Replacements in a minibinder against a nuclear transport factor 2 family protein

The target was a nuclear transport factor 2 family protein from Gammaproteobacteria.

Target sequence: MTEKNNLIIAQTLLQRLADAPSALSVCELFAEDVLWNIPGNEAAYPWIGKQRGKGAVTQFISESGKRLQRTHFEVHDILANERRAMIYGELAAIDLVTEKSMVTPFVITLDISNGLINSFLMMENSVAVSEASQVVPNRKP

Starting binder: SELAEEQREYAVEAAERMARRLSGPRRRRFEERFEELQEEFEEADGEAREALERGPTEEDERALDRVIQRFTLKVISLILLNI

Backbone model:
């Protein structure tokens, strides 16, 4: 029963992200004090790194929507148990400032308690993401 | 399984909701792709159910669940590509 609910919560997260432009419906799935983490080069994008609170959700949706244009998103699997759900897939995007592309597999791990997501961890190829964020280096004098 | 069927039904409802939010050529392409996925599912679902009728095993039941889940994930992916 809880495993079924956790699978549905993960699927709902993806579908509400697809329905956005608004972050409000997405934020409803999260605990007020959620731990948010997308590990990587924290200088690359403002949503990279550990944050706490629903503000991380709104920042991710708003800032990534302005900066990146998604060109591919495929969900390979969703698995869950009594305490968490995991979403395995692949995405591609173009950074609209640098015009560089990123392609990466990803795993999103959601820890769920009392029907709300209290921990969000997105693992991805941080090298690909960091390189897409960087303008071509100029020659140094 | 009941879980796989519920996930499938939820994804179908979400796809129908997404179609209503699209217009013009984007909506037509979405609906055509969605119909293609439904036809693929119907064929694979029929084959999996025939295997169960011939002498169901635990593996046959898991194979049917994989068919249902494969369809569900493809529908979710289609929805997410169109945001």
């Amino acid at each position: 029963m809880t495993e079924k609910n956790n699978l549905i919560i993960a699927q709902t997260l993806l579908q509400r992200l697809a329905d956005a432009p608004s972050a409000l419906s997405v934020c409803e799935l999260f605990a007020e004090d959620v731990l948010w983490n997308i590990p990587g080069n924290e200088a690359a994008y403002p949503w990279i790194g550990k944050q706490r609170g629903k503000g991380a959700v709104t920042q991710f949706i708003s800032e990534s929507g302005k900066r990146l244009q998604r060109t591919h998103f495929e969900v390979h699997d969703i698995l869950a148990n009594e305490r968490r759900a995991m979403i395995y897939g692949e995405l591609a995007a173009i950074d609209l400032v640098t015009e560089k592309s990123m392609v990466t597999p990803f795993v999103i791990t959601l820890d769920i308690s009392n029907g709300l997501i209290n921990s969000f961890l997105m693992m991805e190829n941080s090298v690909a993401v960091s390189e897409a964020s960087q303008v071509v280096p100029n020659r140094k004098p | 399984s009941e879980l796989a069927e519920e996930q499938r039904e939820y994804a179908v409802e979400a796809a129908e909701r997404m179609a209503r939010r699209l217009s013009g050529p984007r909506r037509r392409r979405f609906e055509e792709r969605f119909e293609e996925l439904q036809e693929e599912f119907e064929e694979a679902d029929g084959e999996a159910r025939e295997a169960l009728e011939r002498g169901p095993t635990e593996e046959d039941e898991r194979a049917l669940d994989r068919v249902i889940q494969r369809f569900t994930l493809k529908v979710i992916s289609l929805i997410l590509l169109n945001i």

Every structure and binding outcome here was computed, not measured.

Round 1. For A44P, in the binder's second helix, predicted binding improved over the starting design. The starting design could not be placed reliably on the target, whereas the variant could. P44 made no lasting contact, so any benefit was presumably indirect, perhaps through proline's restriction of the backbone. The variant became the reference, the design on which further replacements were built.

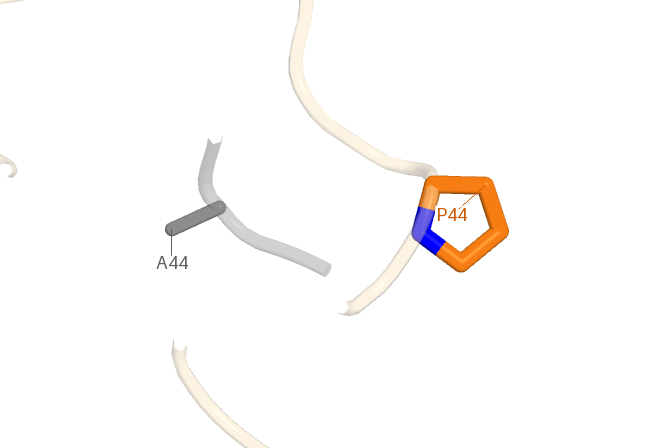
A44P, with the old binder laid onto the new pose and no target residue near enough to draw; close-ups show old side chains gray, new ones orange and target residues blue. These views use one predicted model apiece and draw its polar contacts as dashes; only those that persist from model to model count as bonds in the text.

Round 2. When L80Y was applied to the binder's third helix, predicted binding went down. Leucine had nestled against the target's L17, A18 and F73, with a backbone hydrogen bond to R70. The variant's placement was uncertain, suggesting that this nonpolar site could not accommodate a larger ring with a polar tip.

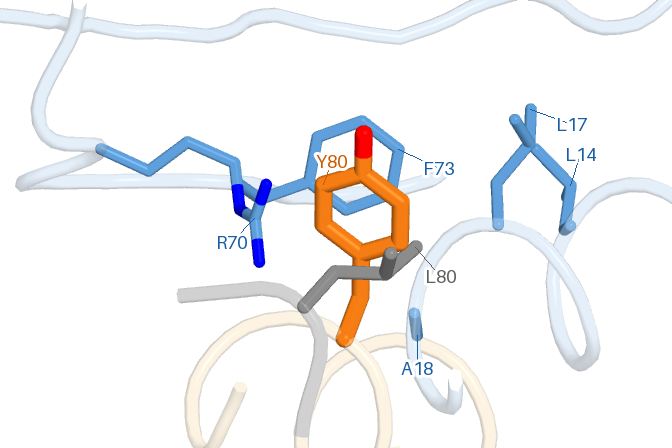
L80Y beside the target's L14, L17, A18, R70 and F73.

Round 3. The variant carrying Q7V and R17E, both in the first helix, was a weaker predicted binder than the reference. Binder Q7 had hydrogen-bonded to the target's Q11 and Q15, and binder R17 had formed a salt bridge with target D19. Valine lacks a polar side chain and glutamate should repel aspartate, so either might explain why no dependable pose remained.

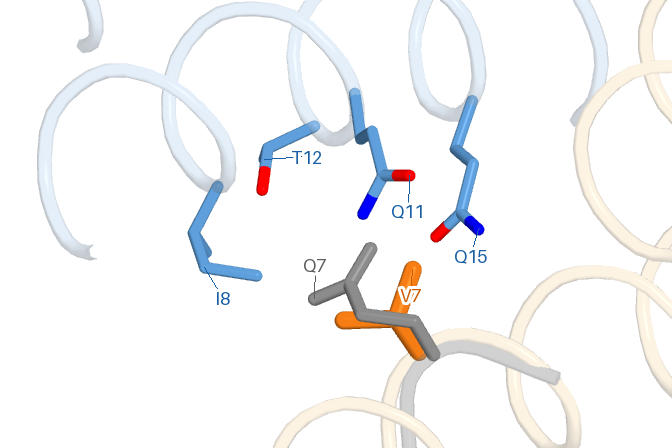
Q7V, laid onto the earlier design's pose, beside the target's I8, Q11, T12 and Q15.

Round 4. With L81V in its third helix, the binder was predicted to hold the target more loosely. Leucine had lain across the target's strand residues R70, T71 and H72, but the variant found no reliable placement. Valine is shorter and less comfortable in a helix, and either property could have mattered.

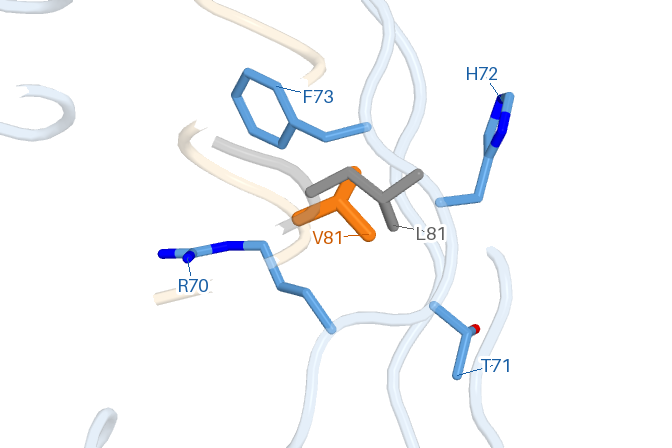
L81V beside the target's R70, T71, H72 and F73.

Round 5. For L73E, also in the third helix, predicted binding weakened greatly. Leucine had rested on the target's V75, D77 and I78, and with glutamate the pose became uncertain. The replacement probably sacrificed hydrophobic contact while bringing a negative charge close to target D77.

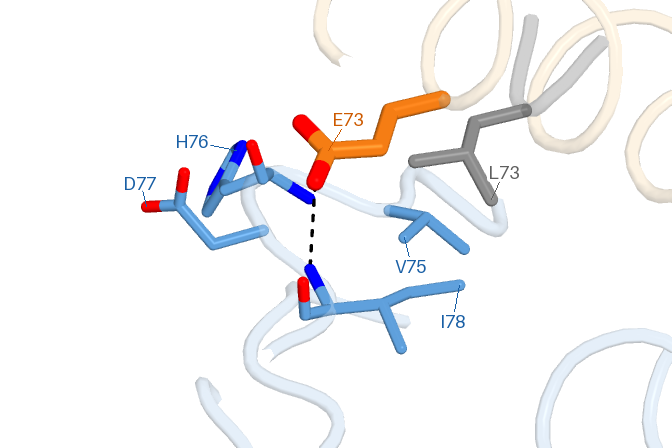
L73E beside the target's V75, H76, D77 and I78.

Round 6. When R17L was applied to the first helix, predicted binding fell steeply, and the binder could no longer be placed with confidence. Leucine could not reproduce arginine's salt bridge with target D19. This single replacement suggested that the charge pair helped to anchor the helix.

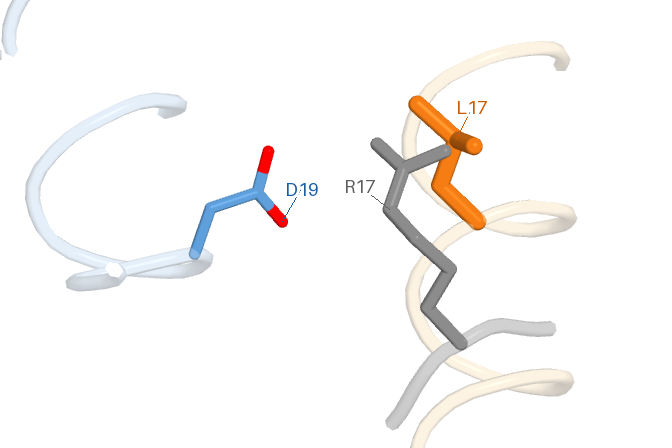
R17L beside the target's D19.

Round 7. The I83Q variant, altered at the binder's C-terminal tail, was a stronger predicted binder than the reference. Isoleucine had only grazed the target's L17, A18 and R70. Glutamine leaned on A18 and hydrogen-bonded to R70 and to the backbone of L17 and A18, while a backbone hydrogen bond reached target Q69. Its amide apparently suited the polar groups exposed where the target's helix ends. Elsewhere, binder D65 gained a salt bridge with target K4. The reference now carried A44P and I83Q.

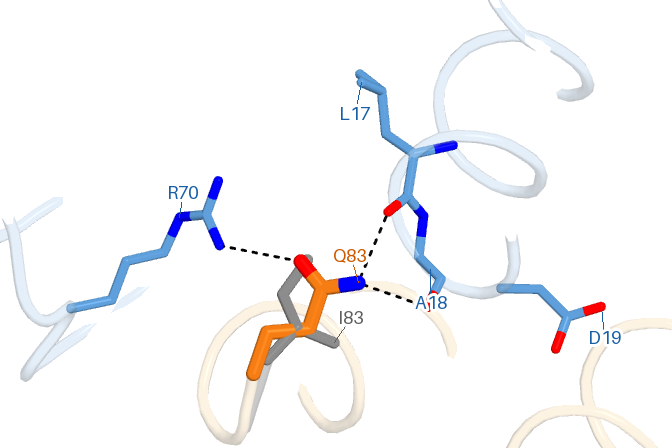
I83Q beside the target's L17, A18, D19 and R70.

Round 8. With S1W at its N-terminus, the binder was expected to hold the target more loosely. Serine and tryptophan alike merely brushed target K4. The large ring found no new surface to cover, but the contacts did not explain the decline.

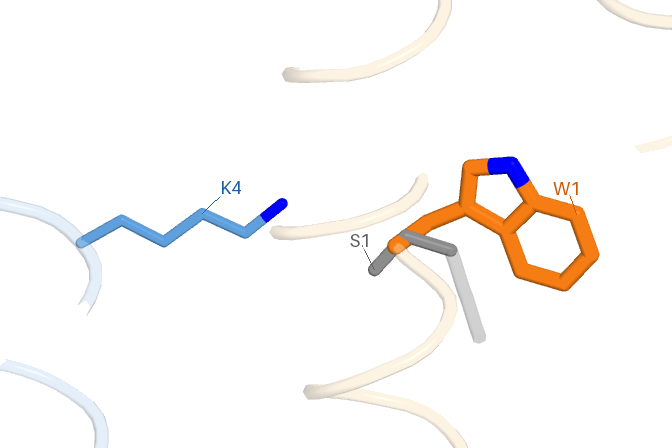
S1W beside the target's K4.

Round 9. For Q7A with Y10E, both in the first helix, predicted binding weakened. Binder Q7 had touched the target's I8 and Q11 and hydrogen-bonded to Q11 and Q15, whereas alanine only skimmed them. Binder Y10 had lain against target Q15 and D19, hydrogen-bonding to the latter, whereas glutamate just reached Q15. Binder S77 also lost contact with target F73. New contacts, from binder L3 to target K4 and binder R21 to target D19, evidently did not compensate. Neither replacement could be blamed alone.

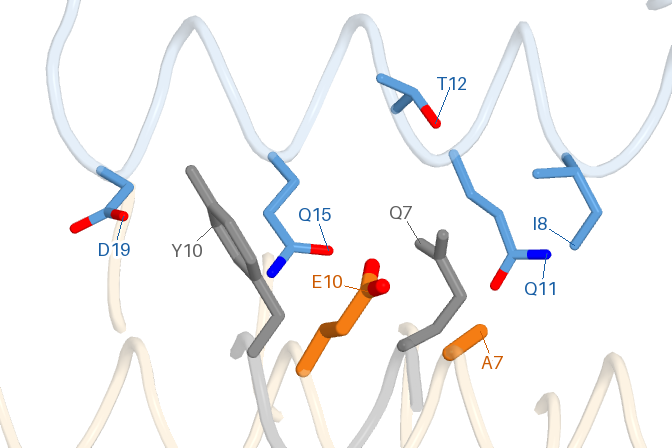
Q7A and Y10E beside the target's I8, Q11, T12, Q15 and D19.

Round 10. When L73S was applied to the third helix, predicted binding dropped sharply and the pose became unreliable. Small, polar serine could hardly cover the target's V75, D77 and I78 as leucine had. Because serine is uncharged, this result and L73E together pointed to lost hydrophobic bulk as the common cause.

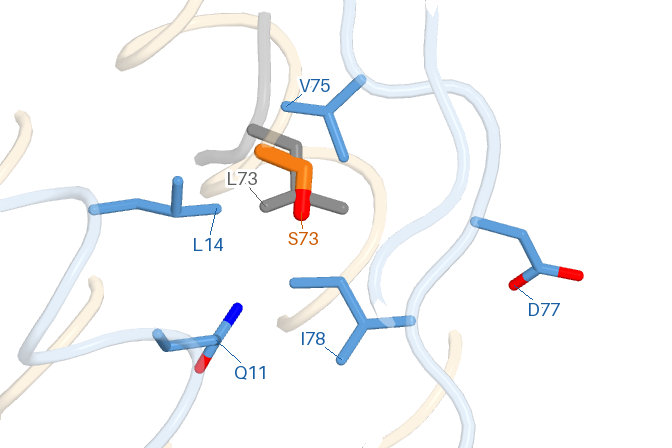
L73S beside the target's Q11, L14, V75, D77 and I78.

Round 11. The I76Q variant, changed in the third helix, was a weaker predicted binder than the reference. Isoleucine had sat against the target's L14 and Q15. Glutamine kept Q15 and hydrogen-bonded to target Q11 but let go of L14. Binder Q7 lost its own bond to Q11, and binder D65 its salt bridge with target K4. A new hydrogen bond seemed a poor exchange for nonpolar contact here.

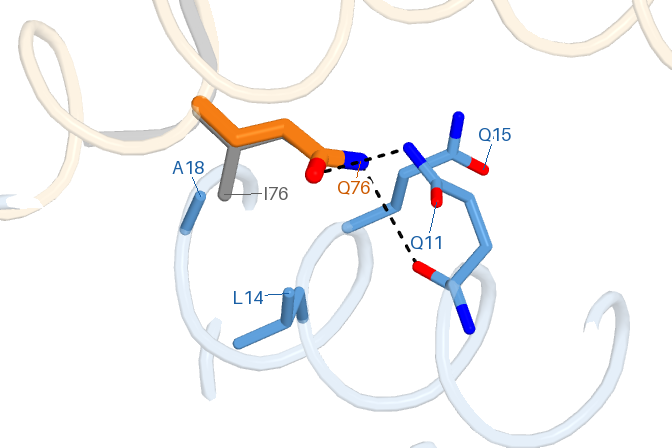
I76Q beside the target's Q11, L14, Q15 and A18.

Round 12. With Q7N in the first helix and Q69Y in the third, the binder was predicted to hold the target far more loosely, and its placement was uncertain. Asparagine may have been too short to keep binder Q7's hydrogen bonds to target Q11 and Q15. Tyrosine may have crowded the target's L7, Q11 and I78, which binder Q69 had touched only lightly. The two effects could not be separated.

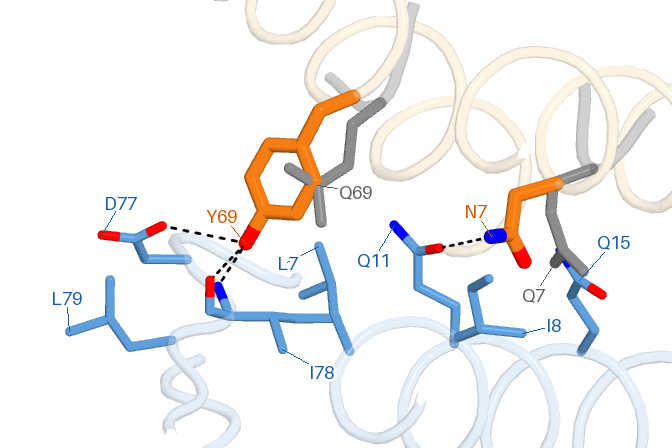
Q7N and Q69Y beside the target's L7, I8, Q11, Q15, D77, I78 and L79.

Round 13. For D65E, in the third helix, predicted binding was essentially unchanged. Both acids formed a salt bridge with target K4, whose flexible side chain could presumably adjust to the extra length. The reference kept aspartate.

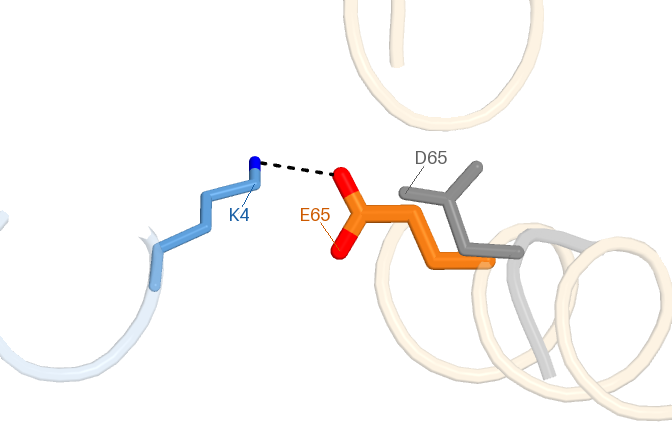
D65E beside the target's K4.

Round 14. When L81F was applied to the third helix, predicted binding went down. Phenylalanine retained leucine's contacts with the target's T71 and H72 but not R70. Nearby, binder S77 parted from target F73, and binder L80 from target L17. With valine also disfavored, this position seemed to need leucine's shape as well as its hydrophobicity.

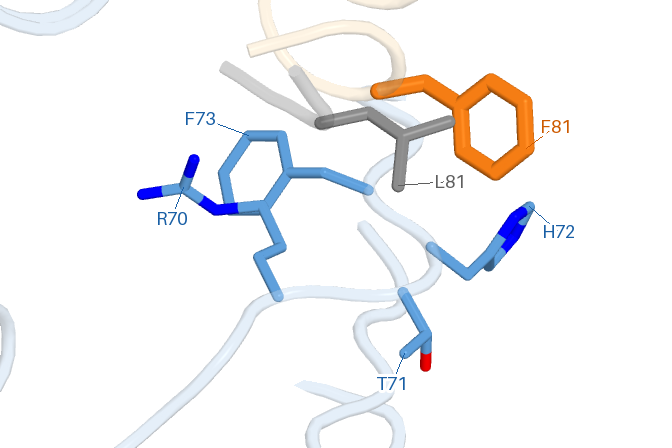
L81F beside the target's R70, T71, H72 and F73.

Round 15. The Y10K variant, altered in the first helix, was about equivalent to the reference in predicted binding. Tyrosine's contacts with target Q15 and D19 gave way to a backbone hydrogen bond to Q15, and binder Q7 lost its bond to target Q11. Neither that bond nor the aromatic ring appeared essential, though the reference kept tyrosine.

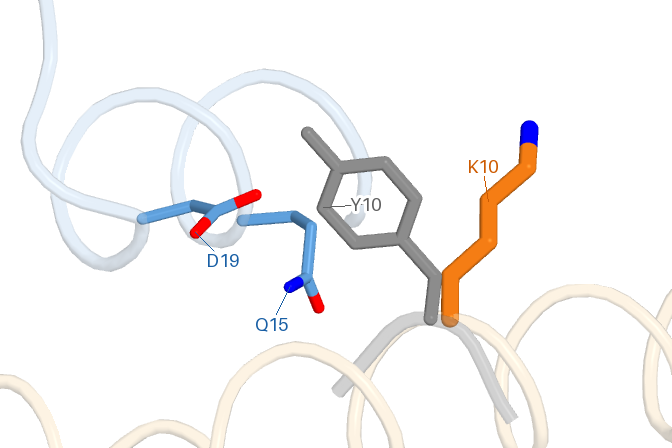
Y10K beside the target's Q15 and D19.

Round 16. With R17F in its first helix, the binder was expected to hold the target far more loosely. No trustworthy pose emerged. Like leucine, phenylalanine offered a nonpolar surface to the charged target D19, apparently no substitute for arginine's salt bridge.

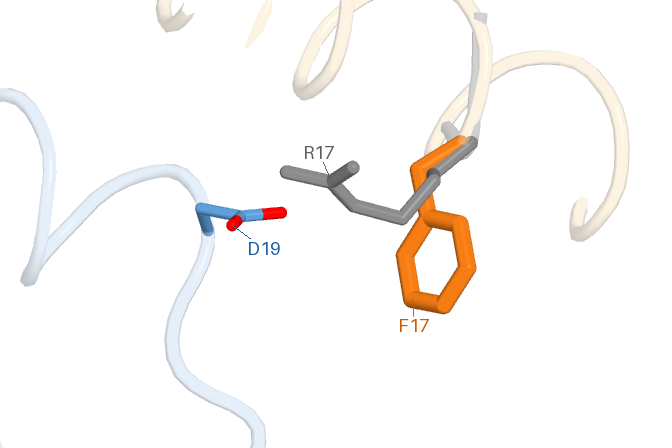
R17F, laid onto the earlier design's pose, beside the target's D19.

Round 17. For R17A, at the same binder position, predicted binding weakened. Alanine gave up the salt bridge to target D19 and made no lasting contact, and binder Q7 lost its bond to target Q11. The decline was milder than with leucine or phenylalanine, perhaps because alanine removed the charge without setting nonpolar bulk beside the aspartate.

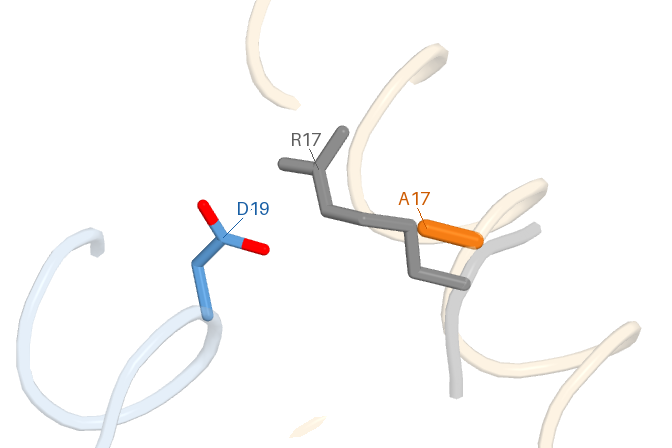
R17A beside the target's D19.

Round 18. When M18R in the first helix and Q69L in the third were applied together, predicted binding rose greatly. Methionine had made no persistent contact, and arginine only grazed target A18. Leucine settled against target Q11, where glutamine had merely skimmed L7, Q11 and I78. Binder A11 gained a backbone hydrogen bond to target Q15 and binder S77 a contact with target E74, while binder Q7's bond to Q11 disappeared. The helices may have seated more closely, but the credit could not be divided. Both replacements entered the reference.

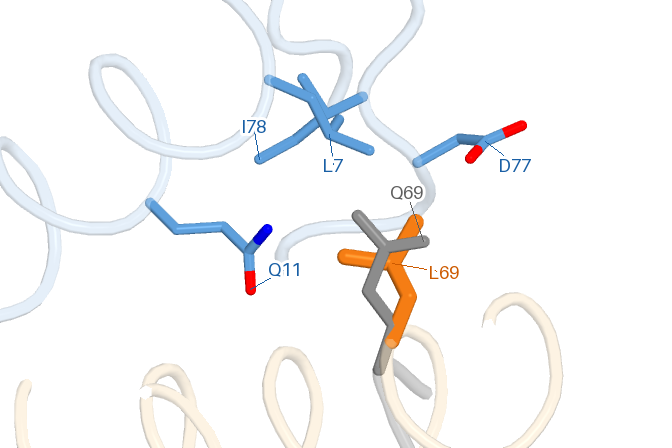
Q69L beside the target's L7, Q11, D77 and I78.

Round 19. The D45A variant, changed in the second helix, was a stronger predicted binder than the reference and replaced it. Neither residue kept in touch with the target, so contacts did not explain the gain. Alanine favors helices more than aspartate does and may have steadied the binder's fold.

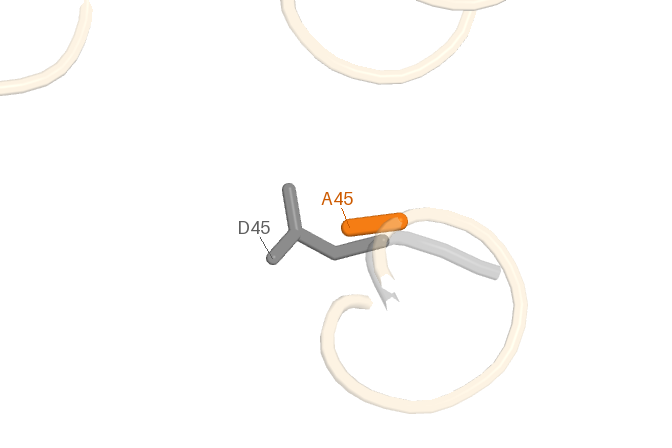
D45A, with no target residue near enough to draw.

The best design carried M18R, A44P, D45A, Q69L and I83Q. Its modelled interface was confident, and its predicted binding was far better than that of the starting design.

Final binder: SELAEEQREYAVEAAERRARRLSGPRRRRFEERFEELQEEFEEPAGEAREALERGPTEEDERALDRVILRFTLKVISLILLNQ

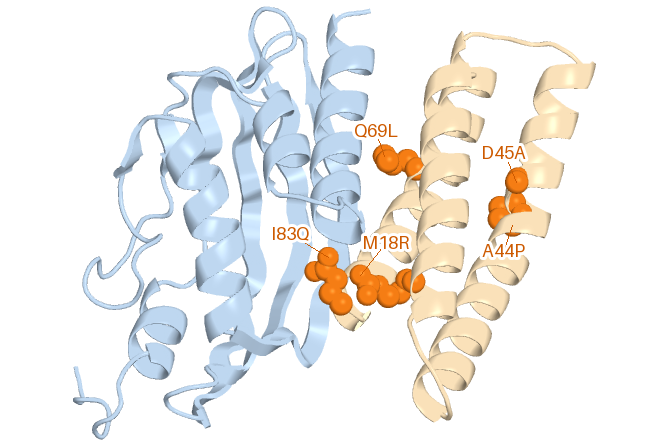
The whole final complex, with the target pale blue, the binder pale orange and side chains that differ from the start as orange spheres.

The predictions favored a hydrophobic face on the binder's third helix, spanning the target's helix and strand. L73 covered target V75 and I78, I76 met target L14, L80 fitted against target L17, A18 and F73, and L81 lay along target R70 to H72. These positions suited medium-sized aliphatic side chains. Polar replacements at 73 and 76, aromatic rings at 80 and 81, and valine at 81 were all disfavored.

Around that face, the predictions favored arginine at binder position 17, paired with target D19, and glutamine at 83, bonding to the end of the target's helix and to R70. Nonpolar residues at 17 were best avoided, especially bulky ones. Binder Q7, hydrogen-bonded to target T12 and Q15 in the final model, seemed worth keeping, although it was never replaced alone. Binder L69 and R18 were supported only as a pair. Position 10 tolerated lysine and position 65 either acid, while proline at 44 and alanine at 45 were favored without steady target contact.